Mutations in a minibinder against a bacterial DUF4286 domain-containing protein

Target, a bacterial DUF4286 domain-containing protein: MNLYEIWVDLAPGAKDRELISAIQNWLDHHVQNQTIETYRISRRKFGFGFAPLGEFHITIETSDLAQLDAAFSLTATRTGDVEHLHREVYSRVTNYHAALYRDFPDPQDMR

Starting minibinder: SEEEKEERVYAFLRDARRMIRRIMAYEKEIAALAGRDPEAAEELRREEREFMDREFRLLIGEL

Backbone model:
């Protein structure tokens, strides 16, 4: 599984519940189009230290890089519904950081 | 501004898509070699790691 990990803060003036609804609407669209497997949204309960992590954390799971590429490609089409869903998210966040993780050890090394 | 934010969002998306596709090309070639030339496959995986490390260093300004 590939894990696309996102950290964001709430933009000034944005409402946390509106952000969560926007993320759900956006990522549910991707699930329906099968461009991602699933997602999880979490909120920082307490920070333990070394680096400022964003208040909201989103994990997006794809089965392979091709699925992740399809998700980025769908978003890049900027078709009306997709652009609206995407804009409803990015307009409400700031301090965006992301990294791509994978399951480890690798499945082929588990042998 | 909202326009500047929009520009940054789509610039990020373009750059992320480019990186993912480069990694996919590496993984496709490695998979094609794995059964017939494991040594070449391992060499290519080392090249892939070096590419990813270099791109990360460029991103954070170390190069």
């Amino acid at each position: 599984m590939n894990l696309y990990e996102i950290w964001v803060d709430l933009a000034p003036g944005a409402k946390d519940r509106e952000l969560i609804s926007a993320i759900q609407n956006w990522l549910d669209h991707h699930v329906q189009n099968q461009t991602i497997e699933t997602y999880r949204i979490s909120r920082r309960k307490f920070g333990f230290g070394f680096a400022p992590l964003g208040e909201f954390h989103i994990t997006i799971e794809t089965s392979d890089l091709a699925q992740l590429d399809a998700a980025f490609s769908l978003t890049a089409t900027r078709t009306g519904d997709v652009e609206h869903l995407h804009r409803e998210v990015y307009s409400r966040v700031t301090n965006y950081h992301a990294a791509l993780y994978r399951d480890f050890p690798d499945p082929q090394d588990m042998r | 501004s909202e326009e500047e934010k929009e520009e940054r969002v789509y610039a990020f998306l373009r750059d992320a898509r480019r990186m993912i596709r480069r990694i996919m090309a590496y993984e496709k070639e490695i998979a094609a070699l794995a059964g017939r030339d494991p040594e070449a496959a391992e060499e290519l995986r080392r090249e892939e790691r070096e590419f990813m490390d270099r791109e990360f260093r460029l991103l954070i300004g170390e190069l």

All structures and effects described here come from a structure prediction model rather than experiment, and may not reflect real binding.

1. The first candidate carried P38->L, in the binder's second helix, where the proline had no lasting contact with the target. The variant was predicted to bind about as strongly as the starting design, which remained the baseline. Leucine did not engage the target either, so its larger hydrophobic surface apparently had nothing to cover.

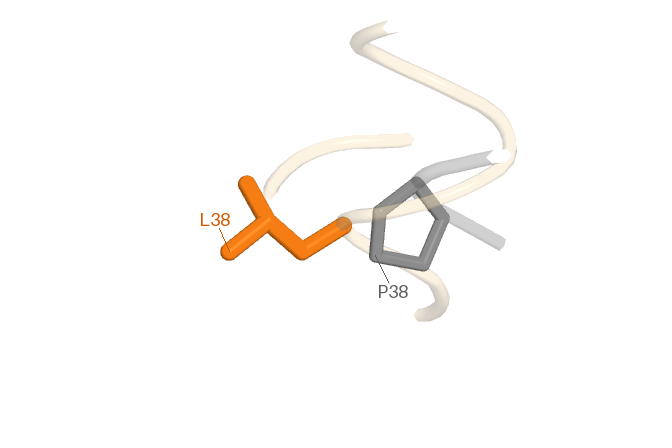
P38->L, with the old side chain gray and the new one orange; target residues are blue in the close-ups, but none is near enough to appear here. The close-ups each come from a single predicted structure, whose polar contacts are dashed; the description keeps to bonds found in a majority of the models.

2. Next came L13->I + M19->L + I60->M. Binder L13, in the first helix, lay against target F72, T75 and A76, while M19 and I60 had no steady partners. The combination seemed to help modelled binding, and it became the baseline. I13 kept the leucine's neighbors, L19 stayed out of contact, and M60 reached target H97 from the second helix. A better fit of branched isoleucine or the reach of methionine could have contributed, but this candidate could not separate the mutations.

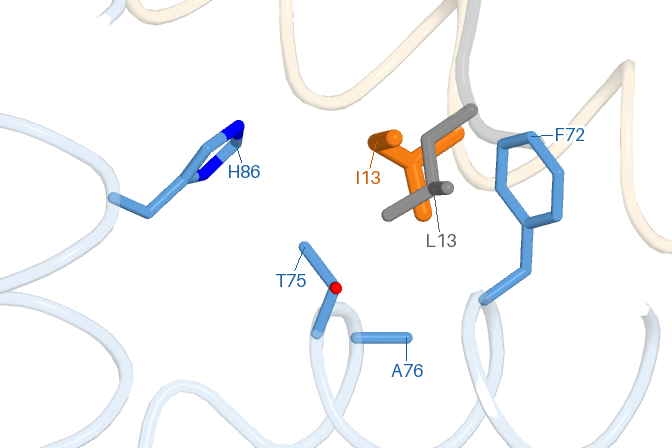
L13->I beside target F72, T75, A76 and H86.

3. A16->F + R17->A + M60->I altered both helices. Binder A16 had touched target F72, R17 had lain along F72, S73 and A76 with a hydrogen bond to S73, and M60 had met H97. The mutations pushed predicted binding sharply downward, and the baseline stood. F16 contacted target Y4 and F72, but A17 only grazed D69 and F72, I60 lost H97, and binder I20 came away from F72. Both the missing arginine and crowding by the new ring were plausible causes.

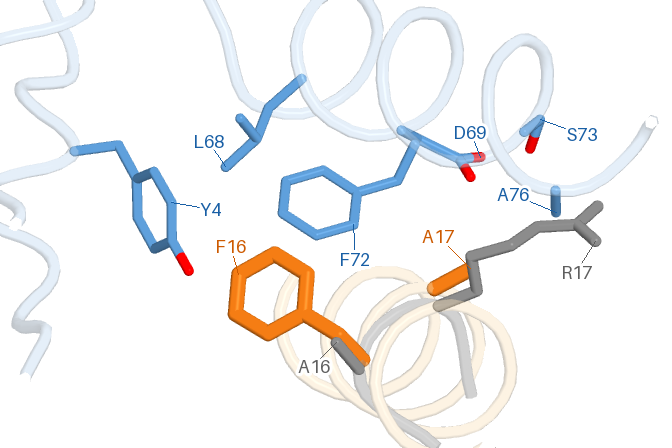
R17->A and A16->F among target Y4, D69, F72, S73 and A76.

4. I23->V shortened a first-helix side chain that rested on target L65. Predicted affinity was essentially maintained, and the baseline was kept. Valine still reached L65, and binder F12 picked up target F72. The carbon removed from isoleucine appeared dispensable for this hydrophobic contact.

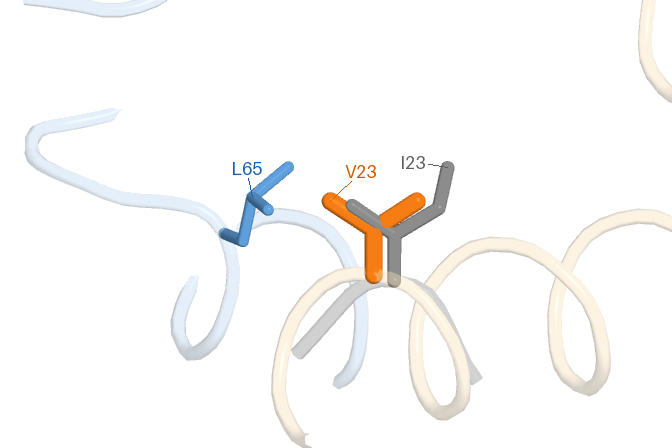
I23->V next to target L65.

5. R21->Y replaced a first-helix arginine that lay against target D69, formed a salt bridge with it and hydrogen-bonded to S73. Computed affinity declined from the baseline, and the mutation was dropped. Tyrosine touched and hydrogen-bonded to D69, but the S73 bond was gone. Binder R17 took up a salt bridge with D69 while losing A76, and I20 lost target L65. A neutral ring was probably a poorer partner for the carboxylate than a flexible cation.

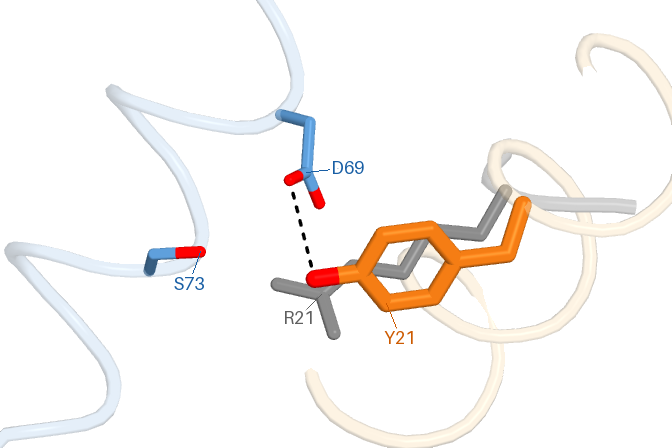
R21->Y facing target D69 and S73.

6. R17->Y made the same exchange one helical turn earlier, at the arginine that spanned target F72, S73 and A76 and hydrogen-bonded to S73. As a variant of the baseline, it was expected to be a far weaker binder and was set aside. The model could not place it reliably, so no new contacts could be read. A rigid ring may have been unable to follow the target helix as arginine did.

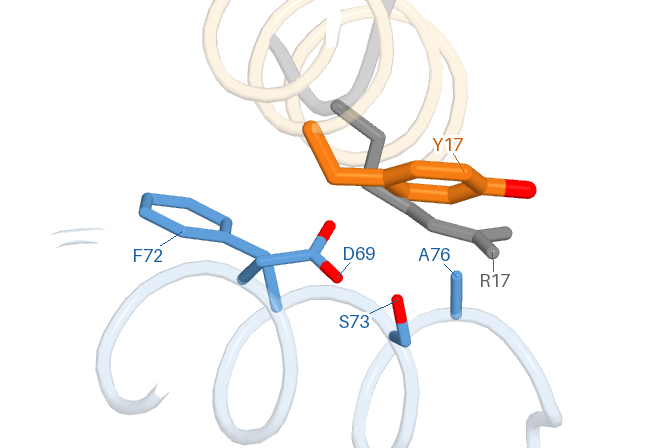
R17->Y with target D69, F72, S73 and A76.

7. M60->A trimmed the second-helix methionine that touched target H97. This variant was predicted to bind about as well as the baseline, which was retained. Alanine made no persistent contact, so the H97 interaction seemed to be worth little. By inference, the predicted gain in candidate 2 owed more to I13 or L19 than to the reach of M60.

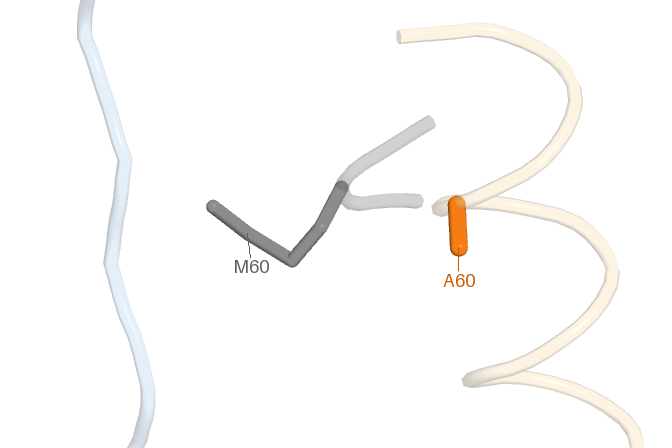
M60->A, with the old binder laid onto the new pose and no target residue near enough to draw.

8. Y10->F removed the hydroxyl from a first-helix tyrosine that sat against target R78, H86 and Y90 and hydrogen-bonded to H86. The mutation seemed to hurt modelled binding and was not kept. Phenylalanine held on to R78 and Y90 but lost H86 entirely. Binder K5 gained contact with Y90, and M60 left H97. Since the ring was preserved, the hydroxyl's bond to the histidine was the likeliest missing element.

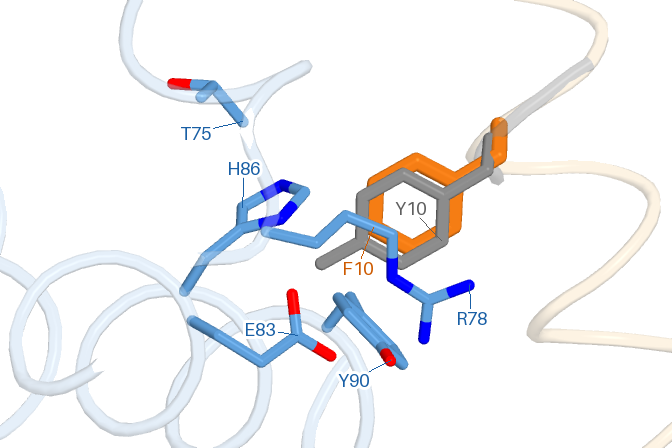
Y10->F amid target T75, R78, E83, H86 and Y90.

9. Y10->D exchanged the same tyrosine, with its contacts to target R78, H86 and Y90, for a short acid. It drove predicted binding steeply downward, leaving the baseline in place. No dependable binding geometry emerged. Aspartate lacked both the ring and the reach of tyrosine, and any attraction to target R78 apparently did not compensate.

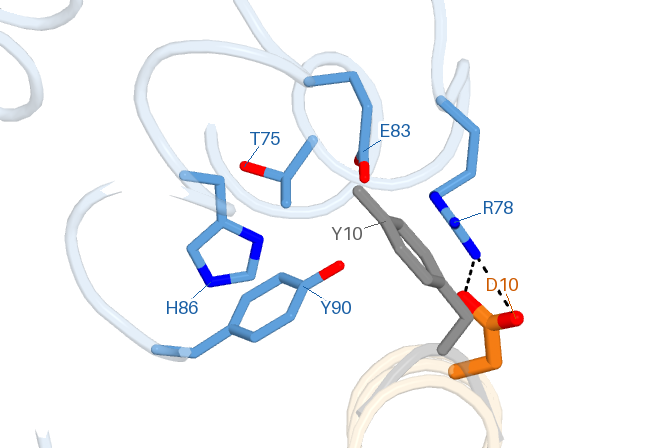
Y10->D near target R78, E83, H86 and Y90.

10. Y10->L + A16->V + I20->N ran along the first helix. Besides the tyrosine at target R78, H86 and Y90, it replaced the alanine facing F72 and the isoleucine that met L65, L68, D69 and F72. Predicted affinity worsened greatly, and the candidate was discarded. Its position on the target was too uncertain to interpret. Losing the tyrosine, adding branching beside F72 and putting an amide on a largely hydrophobic patch could each have contributed.

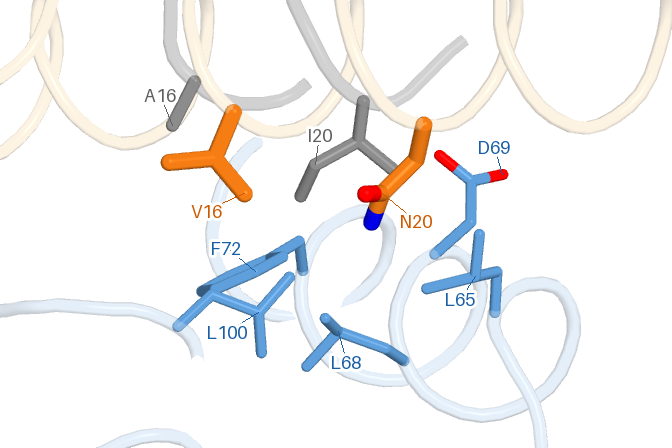
I20->N and A16->V with target L65, L68, D69, F72 and L100.

11. R17->T + R21->N + M60->T substituted short polar residues for long ones. The binder's arginines had covered target D69, F72, S73 and A76, supplying a salt bridge and hydrogen bonds, and M60 had touched H97. The computed affinity fell far below that of the baseline, which stayed. No trustworthy complex was obtained. As position 60 had tolerated alanine, losing the arginines' reach and charge was the more likely cause.

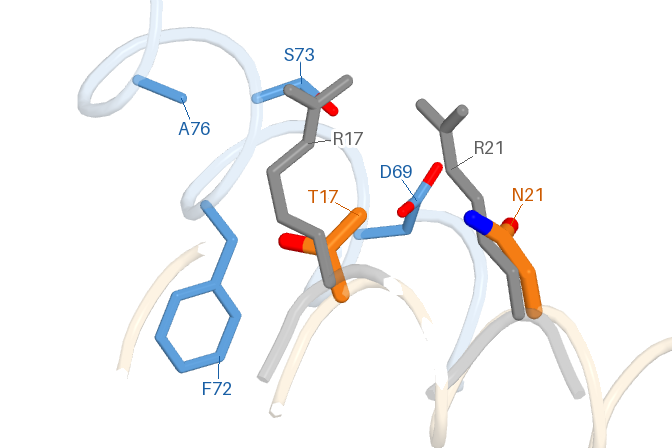
R17->T and R21->N opposite target D69, F72, S73 and A76.

12. In E6->Q + I13->Y + R17->Q, the first mutation neutralized a binder glutamate that formed salt bridges with target R78 and R87, close to the like-charged E83. I13 had contacted F72, T75 and A76, and R17 had contacted F72, S73 and A76. This variant was expected to be a weaker binder than the baseline and was not adopted. Q6 touched R78 and hydrogen-bonded to E83 and Y90, Y13 traded A76 for H86, and Q17 met F72 and hydrogen-bonded to D69 and S73. The new neutral bonds may not have repaid the lost salt bridges, although no mutation was isolated.

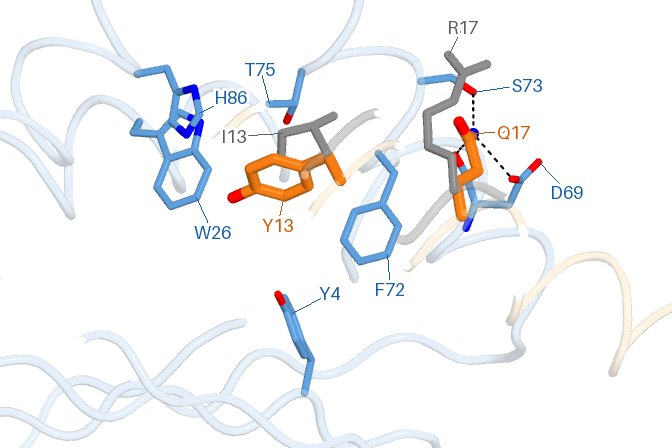
R17->Q and I13->Y among target D69, F72, S73, T75 and H86.

13. F56->W enlarged a second-helix aromatic residue that had no consistent target contact. The variant was predicted to bind more strongly, and it became the baseline. Tryptophan settled against Y4 and A98 on the target's strands and hydrogen-bonded to the A98 backbone. Its larger ring and indole NH, a donor that phenylalanine lacks, likely gave the second helix a foothold. Elsewhere, binder I13 gained target H86, while R17 lost A76 and I20 lost L65.

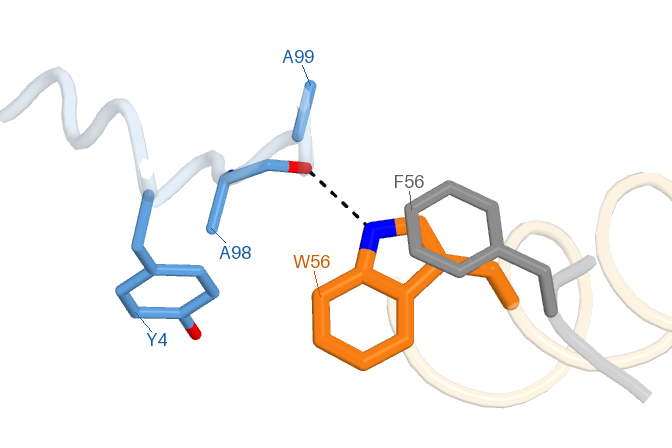
F56->W beside target Y4, A98 and A99.

14. E6->Q + F12->Y + L63->H changed the binder glutamate paired with target R78 and R87, along with the first-helix phenylalanine and terminal leucine that both touched Y96. The set seemed to hurt predicted binding and was rejected. Q6 again swapped salt bridges for hydrogen bonds to E83 and Y90. Y12 stayed on Y96 and hydrogen-bonded to it and Y4, while H63 lost contact. Binder W56 also gave up Y4 and its backbone bond to A98, perhaps disturbed by the new hydroxyl, though any of the mutations could have been costly.

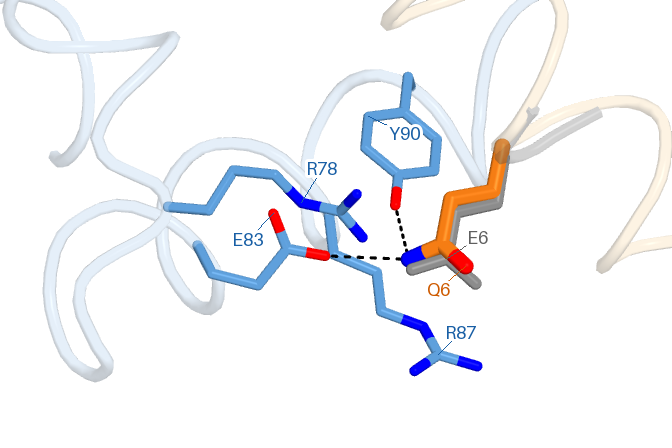
E6->Q with target R78, E83, R87 and Y90.

15. V9->I added a carbon to the first-helix valine resting on target Y90. It moved predicted binding downward, so valine was kept. Isoleucine still touched Y90, but binder I13 lost T75 and H86, while R17 regained A76. The extra bulk may have eased the helix away from a closely fitted surface.

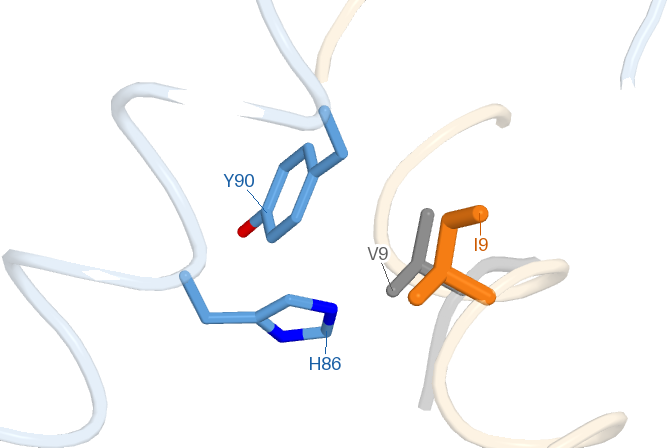
V9->I next to target H86 and Y90.

16. K5->I + Y10->D + R21->K spanned the first helix. Binder K5 had hydrogen-bonded to the backbone of target Y90 and V93, Y10 had engaged R78, H86 and Y90, and R21 had paired with D69. Modelled affinity worsened, and the baseline held. The binder shifted, with I5 against Y90, V93 and T94, D10 in a salt bridge with R78, and K21 out of steady contact. Binder F12 lost Y96, and I13 lost A76 and H86. The predicted decline was milder than with Y10->D alone, possibly because new contacts near the binder's N-terminus supported the altered placement.

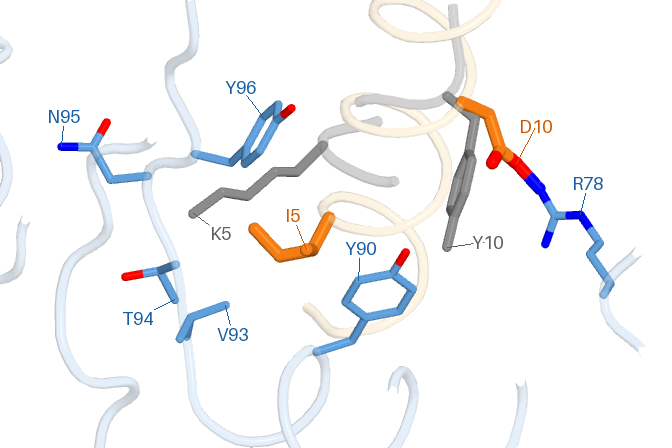
K5->I and Y10->D with target R78, Y90, V93 and T94, the old binder laid onto the new pose.

17. A16->S + R17->E + I20->T changed the binder residues around target F72. All had touched that ring; in this baseline R17 also hydrogen-bonded to S73 and formed a salt bridge with D69, and I20 met L68 and D69. Computed affinity showed a large decline, and the mutations were abandoned. The model found no convincing arrangement. Glutamate would be expected to repel D69, and the hydroxyl side chains would suit the hydrophobic patch poorly, but their separate effects were unresolved.

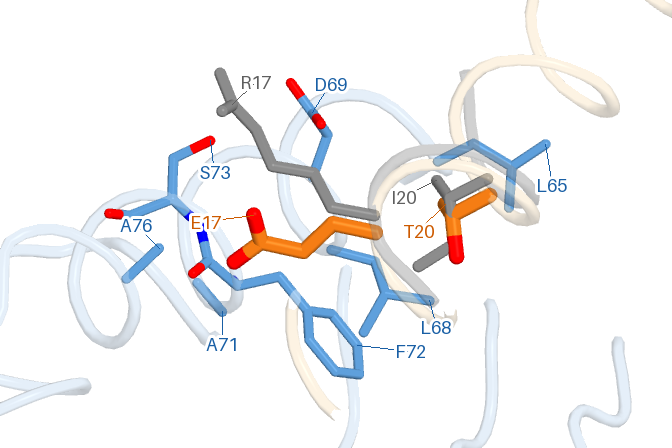
R17->E and I20->T with target L68, D69, F72 and S73, the variant laid onto the earlier design's pose.

18. K5->R + E6->V + A16->G replaced the binder lysine bonded to the backbone of target Y90 and V93, the glutamate bridging R78 and R87, and the alanine on F72. As a variant of the baseline, it was predicted to be a weaker binder and went no further. R5 bonded to the backbone of Y90 and S91, V6 leaned on Y90, and G16 scarcely reached F72. Binder E2 formed a salt bridge with R87, but W56 lost Y4 and its A98 hydrogen bond. The missing charge at position 6 and glycine's poor helix propensity were both possible reasons.

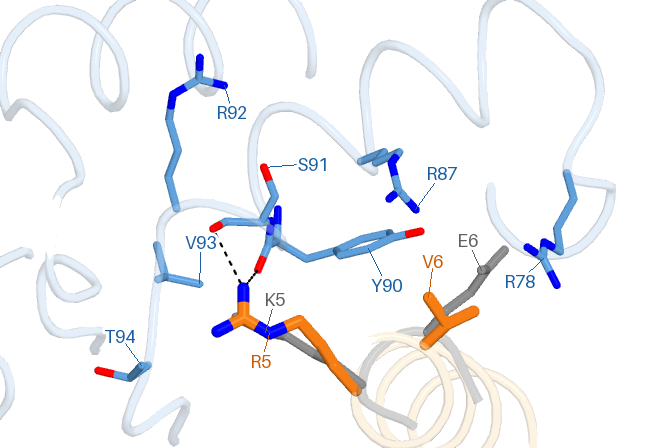
K5->R and E6->V near target R78, R87, Y90, S91 and V93.

19. I23->L moved the branch point of the binder side chain resting on target L65. The variant was predicted to bind more strongly, and it became the baseline. Leucine kept the L65 contact, while binder F12 gained F72 and M60 lost a contact with A98. These changes did not explain the result, since F12 had also reached F72 with I23->V, to no benefit. Leucine's shape or greater helix propensity may have helped.

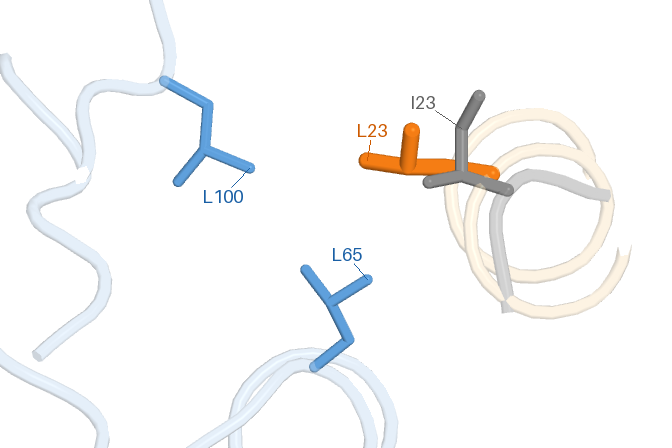
I23->L beside target L65 and L100.

The best design overall carried L13->I + M19->L + I23->L + F56->W + I60->M. It was predicted to bind far better than the starting design, with a confidently modelled interface.

Final minibinder: SEEEKEERVYAFIRDARRLIRRLMAYEKEIAALAGRDPEAAEELRREEREFMDREWRLLMGEL

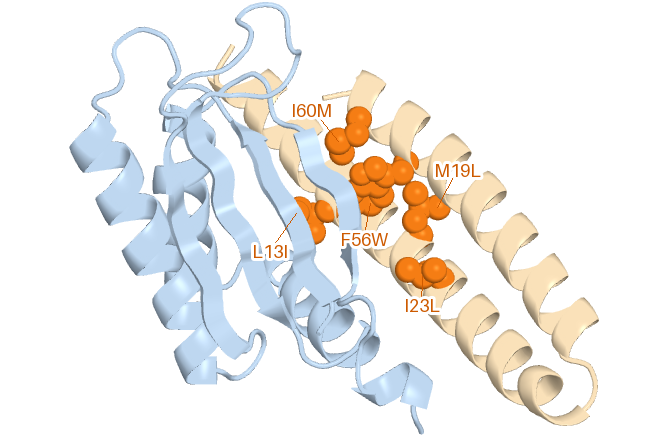
The whole final complex, with the target pale blue, the binder pale orange and the side chains that differ from the start as orange spheres.

The predictions favored a first helix that laid nonpolar side chains along the target surface from L65 to Y90. Binder F12, I13, a small A16 and I20 surrounded target F72, with L23 and M24 on L65. Leucine did better than isoleucine at position 23, and valine better than isoleucine at position 9, against target Y90. On the second helix, tryptophan at 56 was preferred, covering target Y4 and bonding to the A98 backbone. Positions 38 and 60 were indifferent to the single mutations tried.

Among polar contacts, the predictions favored tyrosine at binder position 10, with its ring on target R78 and Y90 and its hydroxyl on H86, and arginines at 17 and 21 facing S73 and D69. Glutamate at 6, paired with target R78 and R87, and lysine at 5, bonded to the target backbone, also appeared worth keeping, although they were changed only in combinations. The predictions argued against replacing Y10, against aromatic or short residues in place of the arginines, and, less directly, against polar residues at 16 and 20. New hydrogen bonds did not ensure better predicted binding when established salt bridges or packing were lost.